Changing a nanobody against an ArnR1-like winged helix-turn-helix protein

The target was an ArnR1-like winged helix-turn-helix domain-containing protein from a Candidatus Woesearchaeota archaeon.

Target sequence: MPRRERLDILEDMLAAIQRKGEMRPTHLMYKANLAHRQLKHYLDELVQKELVKRTERNGSEYLLITDSGNRFLEKLKEMRAFEETFGI

Starting nanobody, numbered sequentially like the target: QVQLVESGGGLVQAGGSLKVSCAASGRTSRRRAKAWFRQAPGKEREFVSGININGNTHYADSVKGRFTISRDNTKNTVSLQMDSLKPEDTAVYYCAAARLRFSLDPEEEDYEYWGQGTQVTVSS

Computed backbone of the complex, before any changes:
């Protein structure tokens, strides 16, 4: 997987979770257009890097963005703005 | 701010073909999935087709096999080729830009920016 495409996927996943406040993994899979293997792969990375937290409510798993995840998204937005300013 | 401008609508005979286009501009417009929705008089707006930044596509069942969505990243445009048109395809066609890059979601709430629409009329 190219590094650029990977970062785009992680950004979409974080943005989707952030917008909803909390999200079921299957809903995230749909929003980010991921196969089950891709979802697991990227979600495990986000959790391992502490950008997303897993919780459980009434026997169901939910995903929450962390403070670190919010900061990561903000830095990505800053990077995209930089790219647009310089055409990179 | 993303701006979307549709063009190419018009009057066409049933069985005919028409292509509508959407010119996108503004910050982040190239990194958003795009879709076409349509609204016939007195009806709710409905999803027609979507395309994400990887070129993956999704079609409503009513247009599958007759309509083809495409995007041109160089020109920052999204187009909908409509073949075998029927009177029931008559509607205002709207271009929409999603919040996300990869989504093919048919739900309106996933689309942050919308064009003004272009009228397509299919006569018997």
């Amino acid at each position: 997987m190219p590094r650029r495409e990977r970062l785009d996927i992680l950004e979409d996943m974080l943005a989707a979770i952030q917008r909803k406040g909390e999200m079921r993994p299957t809903h995230l899979m749909y929003k980010a257009n991921l196969a089950h293997r891709q979802l697991k792969h990227y979600l495990d990375e986000l959790v391992q890097k502490e950008l997303v937290k897993r919780t459980e409510r009434n026997g169901s798993e939910y995903l929450l963005i962390t403070d670190s995840g919010n900061r990561f998204l903000e830095k990505l937005k800053e990077m995209r703005a930089f790219e647009e300013t310089f055409g990179i | 701010q993303v701006q979307l401008v549709e063009s190419g609508g018009g009057l066409v005979q049933a069985g005919g073909s028409l292509k509508v286009s959407c010119a996108a501009s503004g910050r982040t417009s190239r990194r958003r999935a795009k879709a076409w929705f349509r609204q016939a008089p007195g009806k709710e707006r409905e999803f027609v087709s979507g395309i994400n930044i990887n070129g993956n596509t999704h079609y409503a069942d009513s247009v599958k096999g007759r309509f083809t969505i495409s995007r041109d990243n160089t020109k920052n445009t999204v187009s909908l080729q409509m073949d075998s048109l029927k009177p029931e395809d008559t509607a205002v066609y709207y271009c929409a830009a999603a919040r996300l890059r990869f989504s093919l979601d048919p739900e309106e709430e996933d689309y942050e920016y919308w064009g003004q629409g272009t009228q397509v009329t299919v006569s018997s």

All structures and outcomes came from computed predictions, not measurements.

1. The mutant changing arginine 31 to tyrosine and leucine 100 to glutamine showed a large loss in predicted affinity against the starting design. In CDR1, Arg31 had sat near the like-charged target Arg80, while Leu100 in CDR3 had rested against target Asp12 and Lys31. The mutant could not be placed reliably, and neither change could be blamed alone.

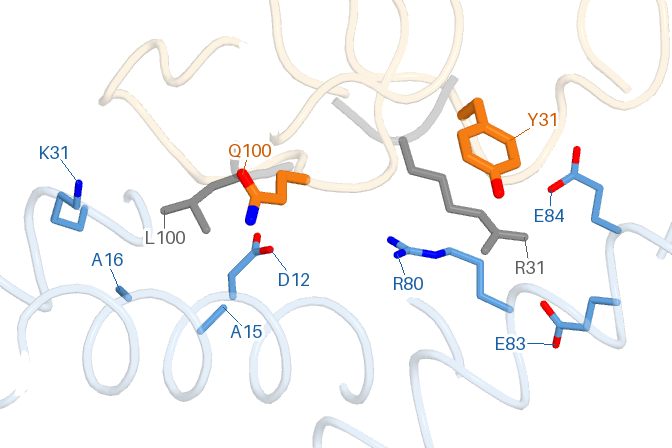
Arginine 31 to tyrosine and leucine 100 to glutamine, with old side chains gray, new ones orange, and target residues, including Asp12, Lys31 and Arg80, blue. Each close-up shows one of several predicted models, with close polar atoms joined by dashes; a bond that most other predictions lack is treated as absent in the text.

2. With arginine 99 to alanine, predicted recognition of the target improved over the starting design. Alanine kept this CDR3 position's contact with target Arg19 while probably relieving repulsion between two positive charges. Binder Glu112 gained a salt bridge to Arg19 and Leu100 reached target Ala15 and Ala16, although binder Asn54 lost its hydrogen bond to target Glu5. The change was kept.

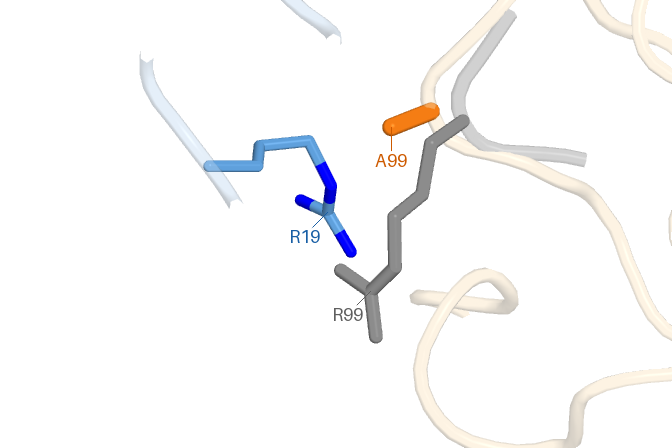
Arginine 99 to alanine, beside target Arg19.

3. For threonine 28 to asparagine with alanine 99 to histidine, modelled binding strength seemed about level with the best design so far. Position 28 in CDR1 kept its hydrogen bond to target Glu84, which used the binder's backbone. His99 touched target Ala15 as well as Arg19, while binder Arg31 traded target Arg80 and Glu84 for a salt bridge to Asp8. Neither change was kept.

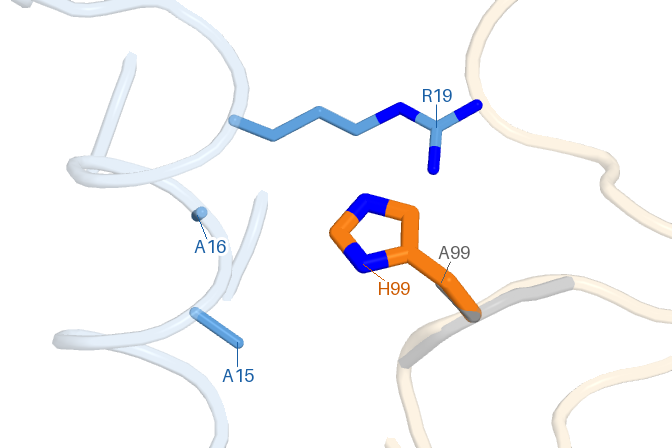
Alanine 99 to histidine, with target Ala15, Ala16 and Arg19.

4. Owing to arginine 27 to valine and leucine 104 to phenylalanine, the predicted complex weakened greatly. Arg27 in CDR1 had formed a salt bridge with target Glu84, whereas Leu104 in CDR3 had only grazed target Tyr30 and Asn33. Lost charge or added bulk could have been responsible, but no dependable structure emerged.

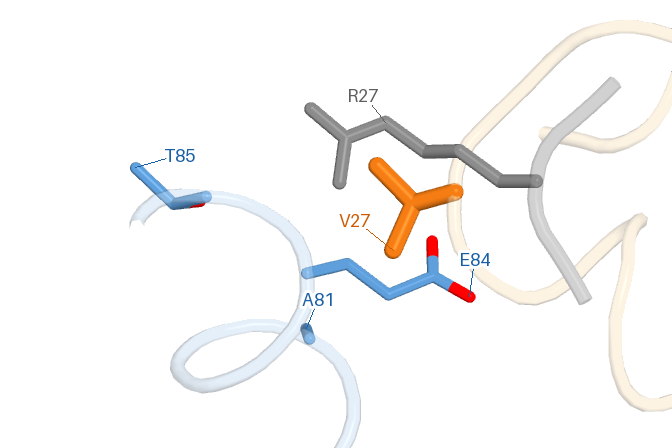
Arginine 27 to valine, with target Ala81, Glu84 and Thr85.

5. Against the best design so far, phenylalanine 102 to valine with leucine 104 to serine was predicted to bind far more weakly. Phe102 in CDR3 had lain against target Asp8, Ile9 and Asp12, its backbone hydrogen-bonded to Asp12. Both changes removed hydrophobic surface, a plausible cause, although the mutant's placement was uncertain.

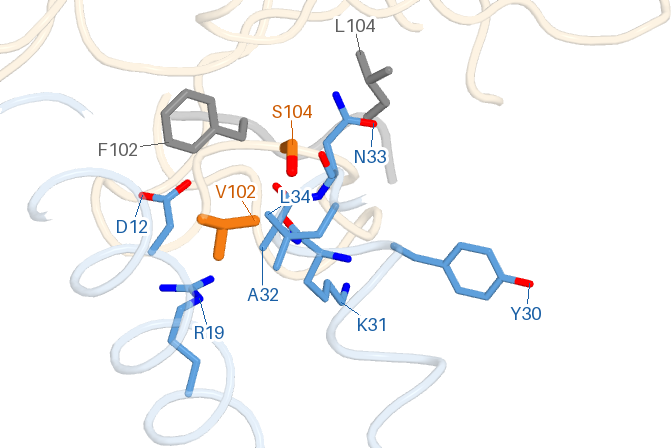
Phenylalanine 102 to valine and leucine 104 to serine, overlaid on the earlier pose near target Asp12, Tyr30 and Asn33.

6. Changing aspartate 105 to lysine brought a large loss in computed affinity. Asp105 in CDR3 had formed a salt bridge with target Lys31; the new lysine lay against target Tyr30 instead, probably repelled by Lys31. Binder Glu107 and Glu109 found new contacts, but Arg27 lost its bridge to target Glu84, and Leu100 left target Ala15 and Ala16.

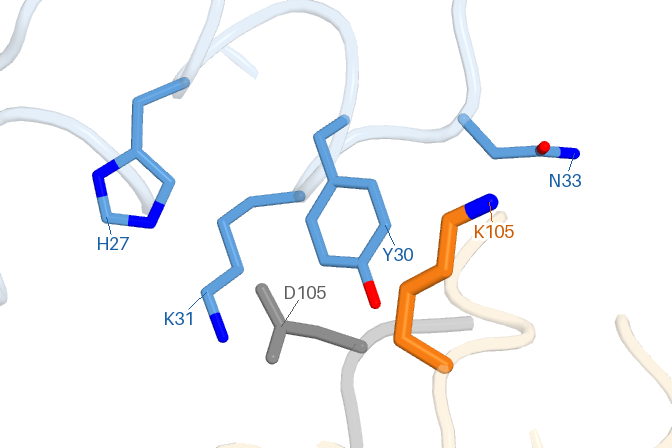
Aspartate 105 to lysine, with target His27, Tyr30, Lys31 and Asn33.

7. With asparagine 52 to phenylalanine and glutamate 107 to glycine, predicted recognition was far poorer than in the best design so far. Asn52 in CDR2 had only brushed target Asn33, while Glu107 in CDR3 had paired with target Lys31. Glycine removed that charge and may have loosened the loop, but the effects were inseparable and no reliable complex was obtained.

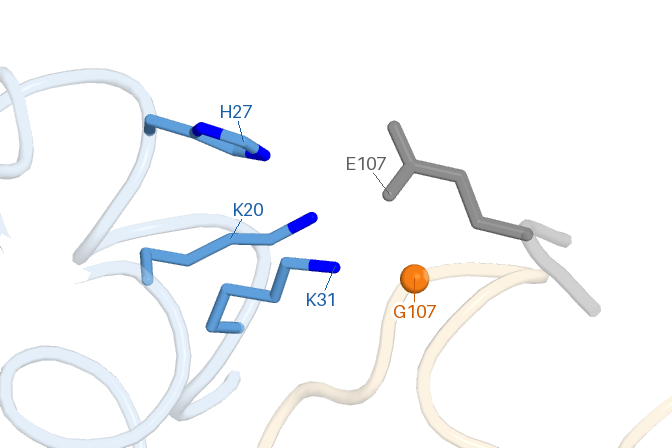
Glutamate 107 to glycine, overlaid on the earlier pose near target Lys20, His27 and Lys31.

8. For aspartate 110 to glutamine, modelled binding strength seemed far lower than for the best design so far. This CDR3 position still touched target Lys31, but a neutral amide could not preserve the salt bridge. A new hydrogen bond from binder Ser103 to that lysine's backbone apparently did not compensate.

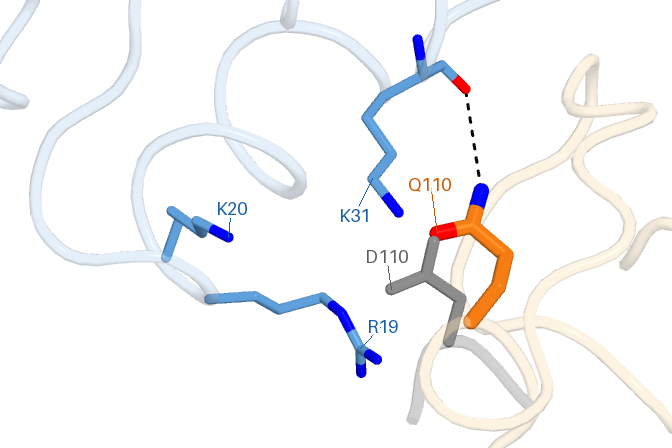
Aspartate 110 to glutamine, with target Arg19, Lys20 and Lys31.

9. Owing to aspartate 110 to glutamate, the predicted complex weakened. Glutamate kept the salt bridge to target Lys31 and added one to Arg19, yet binder Leu100 lost contact with target Ala15. Charge alone thus seemed insufficient: the longer side chain may have displaced the loop.

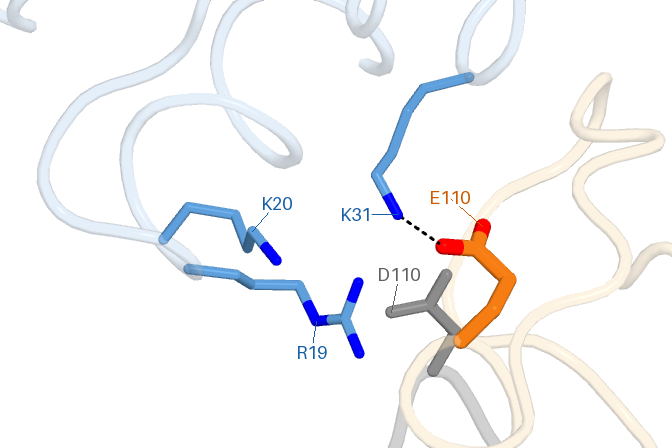
Aspartate 110 to glutamate, with target Arg19, Lys20 and Lys31.

10. Against the best design so far, arginine 101 to methionine was predicted to bind more strongly. Arg101 in CDR3 had formed salt bridges with target Asp8, Glu11 and Asp12, but close to the positive target Arg80. Methionine fitted against the same acidic residues and kept the backbone hydrogen bond to Asp12, while binder Ser103 bonded to the backbone of target Lys31. Avoiding repulsion and the cost of burying a charge may have outweighed the lost bridges. The change was kept.

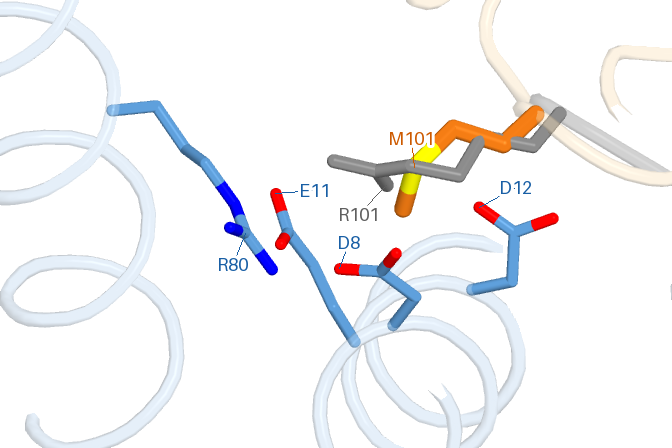
Arginine 101 to methionine, with target Asp8, Glu11, Asp12 and Arg80.

11. Changing aspartate 110 to isoleucine gave a large loss in predicted affinity. Isoleucine gave up both the packing and the salt bridge with target Lys31 and scarcely reached target Arg19. Binder Glu109 also lost its bridge to target Lys20. This again suggested that position 110 needed a short, acidic side chain.

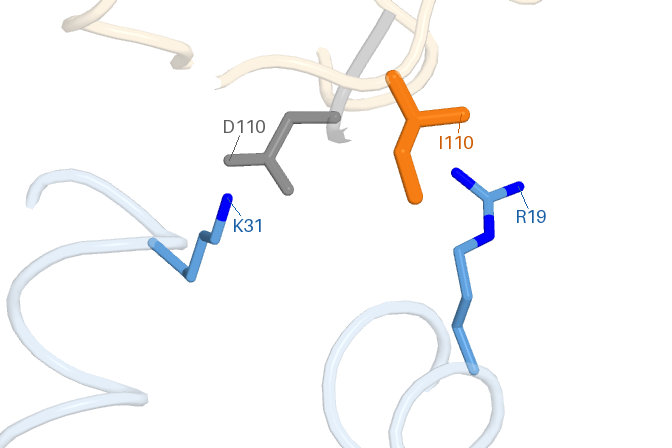
Aspartate 110 to isoleucine, with target Arg19 and Lys31.

12. With serine 103 to glycine, predicted recognition was about equal to that of the best design so far. This CDR3 position lost its hydrogen bond to the backbone of target Lys31, leaving only faint contact with target Asp12, Lys31 and Asn33. The bond apparently contributed little overall, and the change was not adopted.

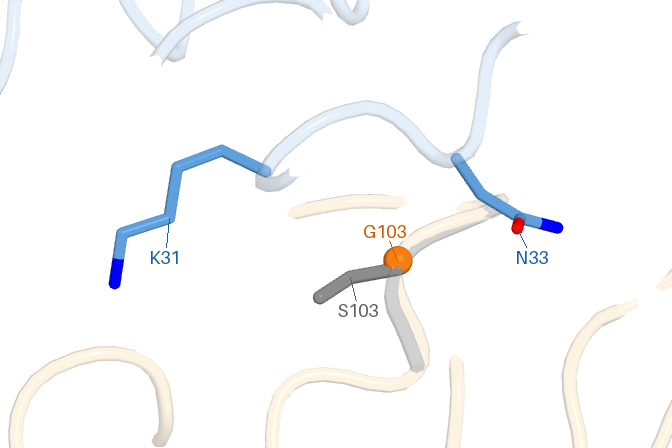
Serine 103 to glycine, with target Lys31 and Asn33.

13. For arginine 31 to lysine with glutamate 107 to aspartate, modelled binding strength seemed higher than for the best design so far. Binder Lys31 kept the salt bridge to target Asp8 and added a backbone hydrogen bond to target Arg80. Asp107 formed a salt bridge with target Lys31, which Glu107 had by then hardly touched. In CDR1, Thr28 settled against target Arg80, and the backbones of Ser29 and Arg30 bonded to target Glu84. Either change could have helped, and both were kept.

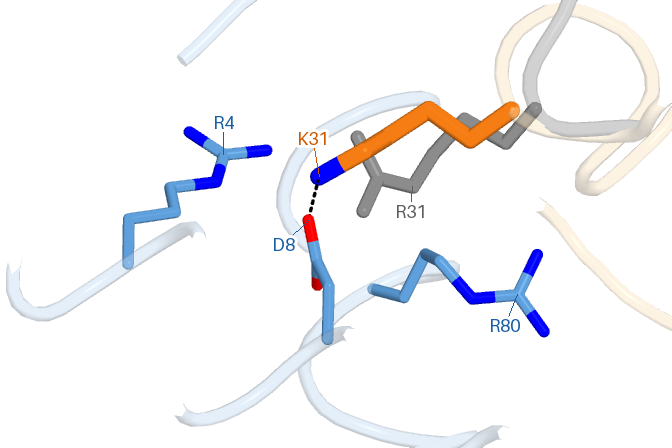
Arginine 31 to lysine, with target Arg4, Asp8 and Arg80.

14. Owing to serine 103 to glycine and aspartate 105 to asparagine, the predicted complex strengthened. Asn105 gave up the salt bridge to target Lys31, took over serine's hydrogen bond to that residue's backbone, and touched target Tyr30. Binder Glu109 gained a bridge to the same lysine, and binder Thr28 replaced binder Lys31 in bonding to target Arg80. Glycine alone had been neutral in an earlier design, which pointed to asparagine or the combination. Both changes were kept.

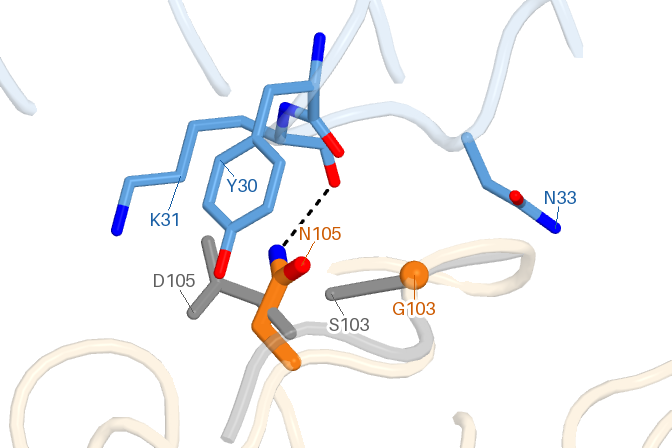
Serine 103 to glycine and aspartate 105 to asparagine, with target Tyr30, Lys31 and Asn33.

15. Against the best design so far, asparagine 105 to lysine with aspartate 110 to asparagine was predicted to bind far more weakly. Both original residues had held target Lys31. No trustworthy structure resulted, but adding a positive charge and removing a negative one beside that lysine probably hurt, as in mutants 6 and 8.

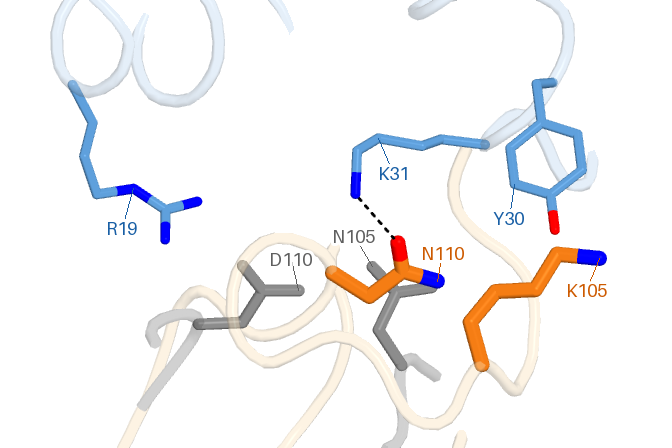
Asparagine 105 to lysine and aspartate 110 to asparagine, with target Arg19, Tyr30 and Lys31.

16. Changing glycine 26 to phenylalanine and glutamate 109 to isoleucine produced a loss in computed affinity. Gly26 in CDR1 had skimmed target Glu84, and phenylalanine found no lasting contact. Ile109 kept the backbone hydrogen bond to target Arg19 but lost the salt bridges to Lys20 and Lys31. CDR1 also exchanged contacts at target Arg80 and Ala81 for bonds to Glu84, Gly87 and Ile88, so either change could have contributed.

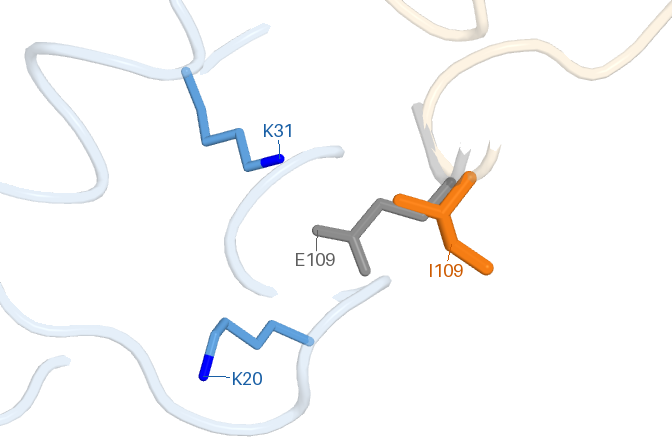
Glutamate 109 to isoleucine, with target Lys20 and Lys31.

The best design overall was mutant 14, confidently modelled and predicted to bind far better than the start. It carried arginine 31 to lysine, arginine 99 to alanine, arginine 101 to methionine, serine 103 to glycine, aspartate 105 to asparagine and glutamate 107 to aspartate.

Final sequence: QVQLVESGGGLVQAGGSLKVSCAASGRTSRKRAKAWFRQAPGKEREFVSGININGNTHYADSVKGRFTISRDNTKNTVSLQMDSLKPEDTAVYYCAAAALMFGLNPDEEDYEYWGQGTQVTVSS

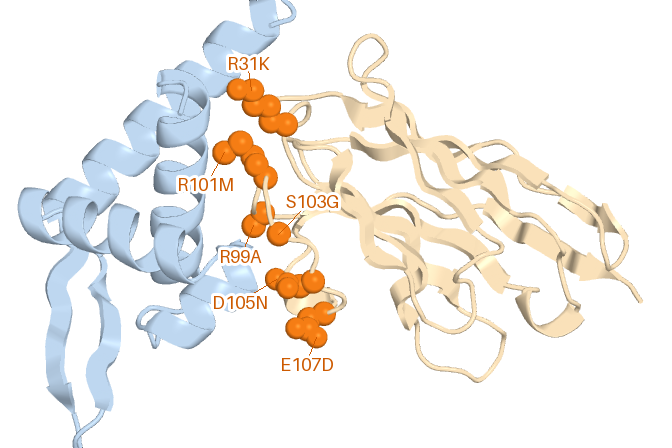
The final complex, with the target pale blue, the binder pale orange and the changed side chains as orange spheres.

The predictions favored an interface carried mainly by CDR3. Its hydrophobic Leu100, Met101 and Phe102 covered the target helix from Asp8 to Ala16, while its acidic Asp107, Glu109, Asp110 and Glu112 met target Arg19, Lys20 and Lys31. Aspartate beat every replacement tried at binder position 110, and neutral asparagine suited 105 alongside Gly103. CDR1 added backbone hydrogen bonds to target Arg80 and Glu84, and a lysine paired with target Asp8. The predictions favored avoiding positive charge at binder positions 99, 101 and 105, each near a basic target residue. They also suggested preserving binder Arg27, Leu100, Phe102 and the acids at 107 and 109, although these were removed only alongside other changes.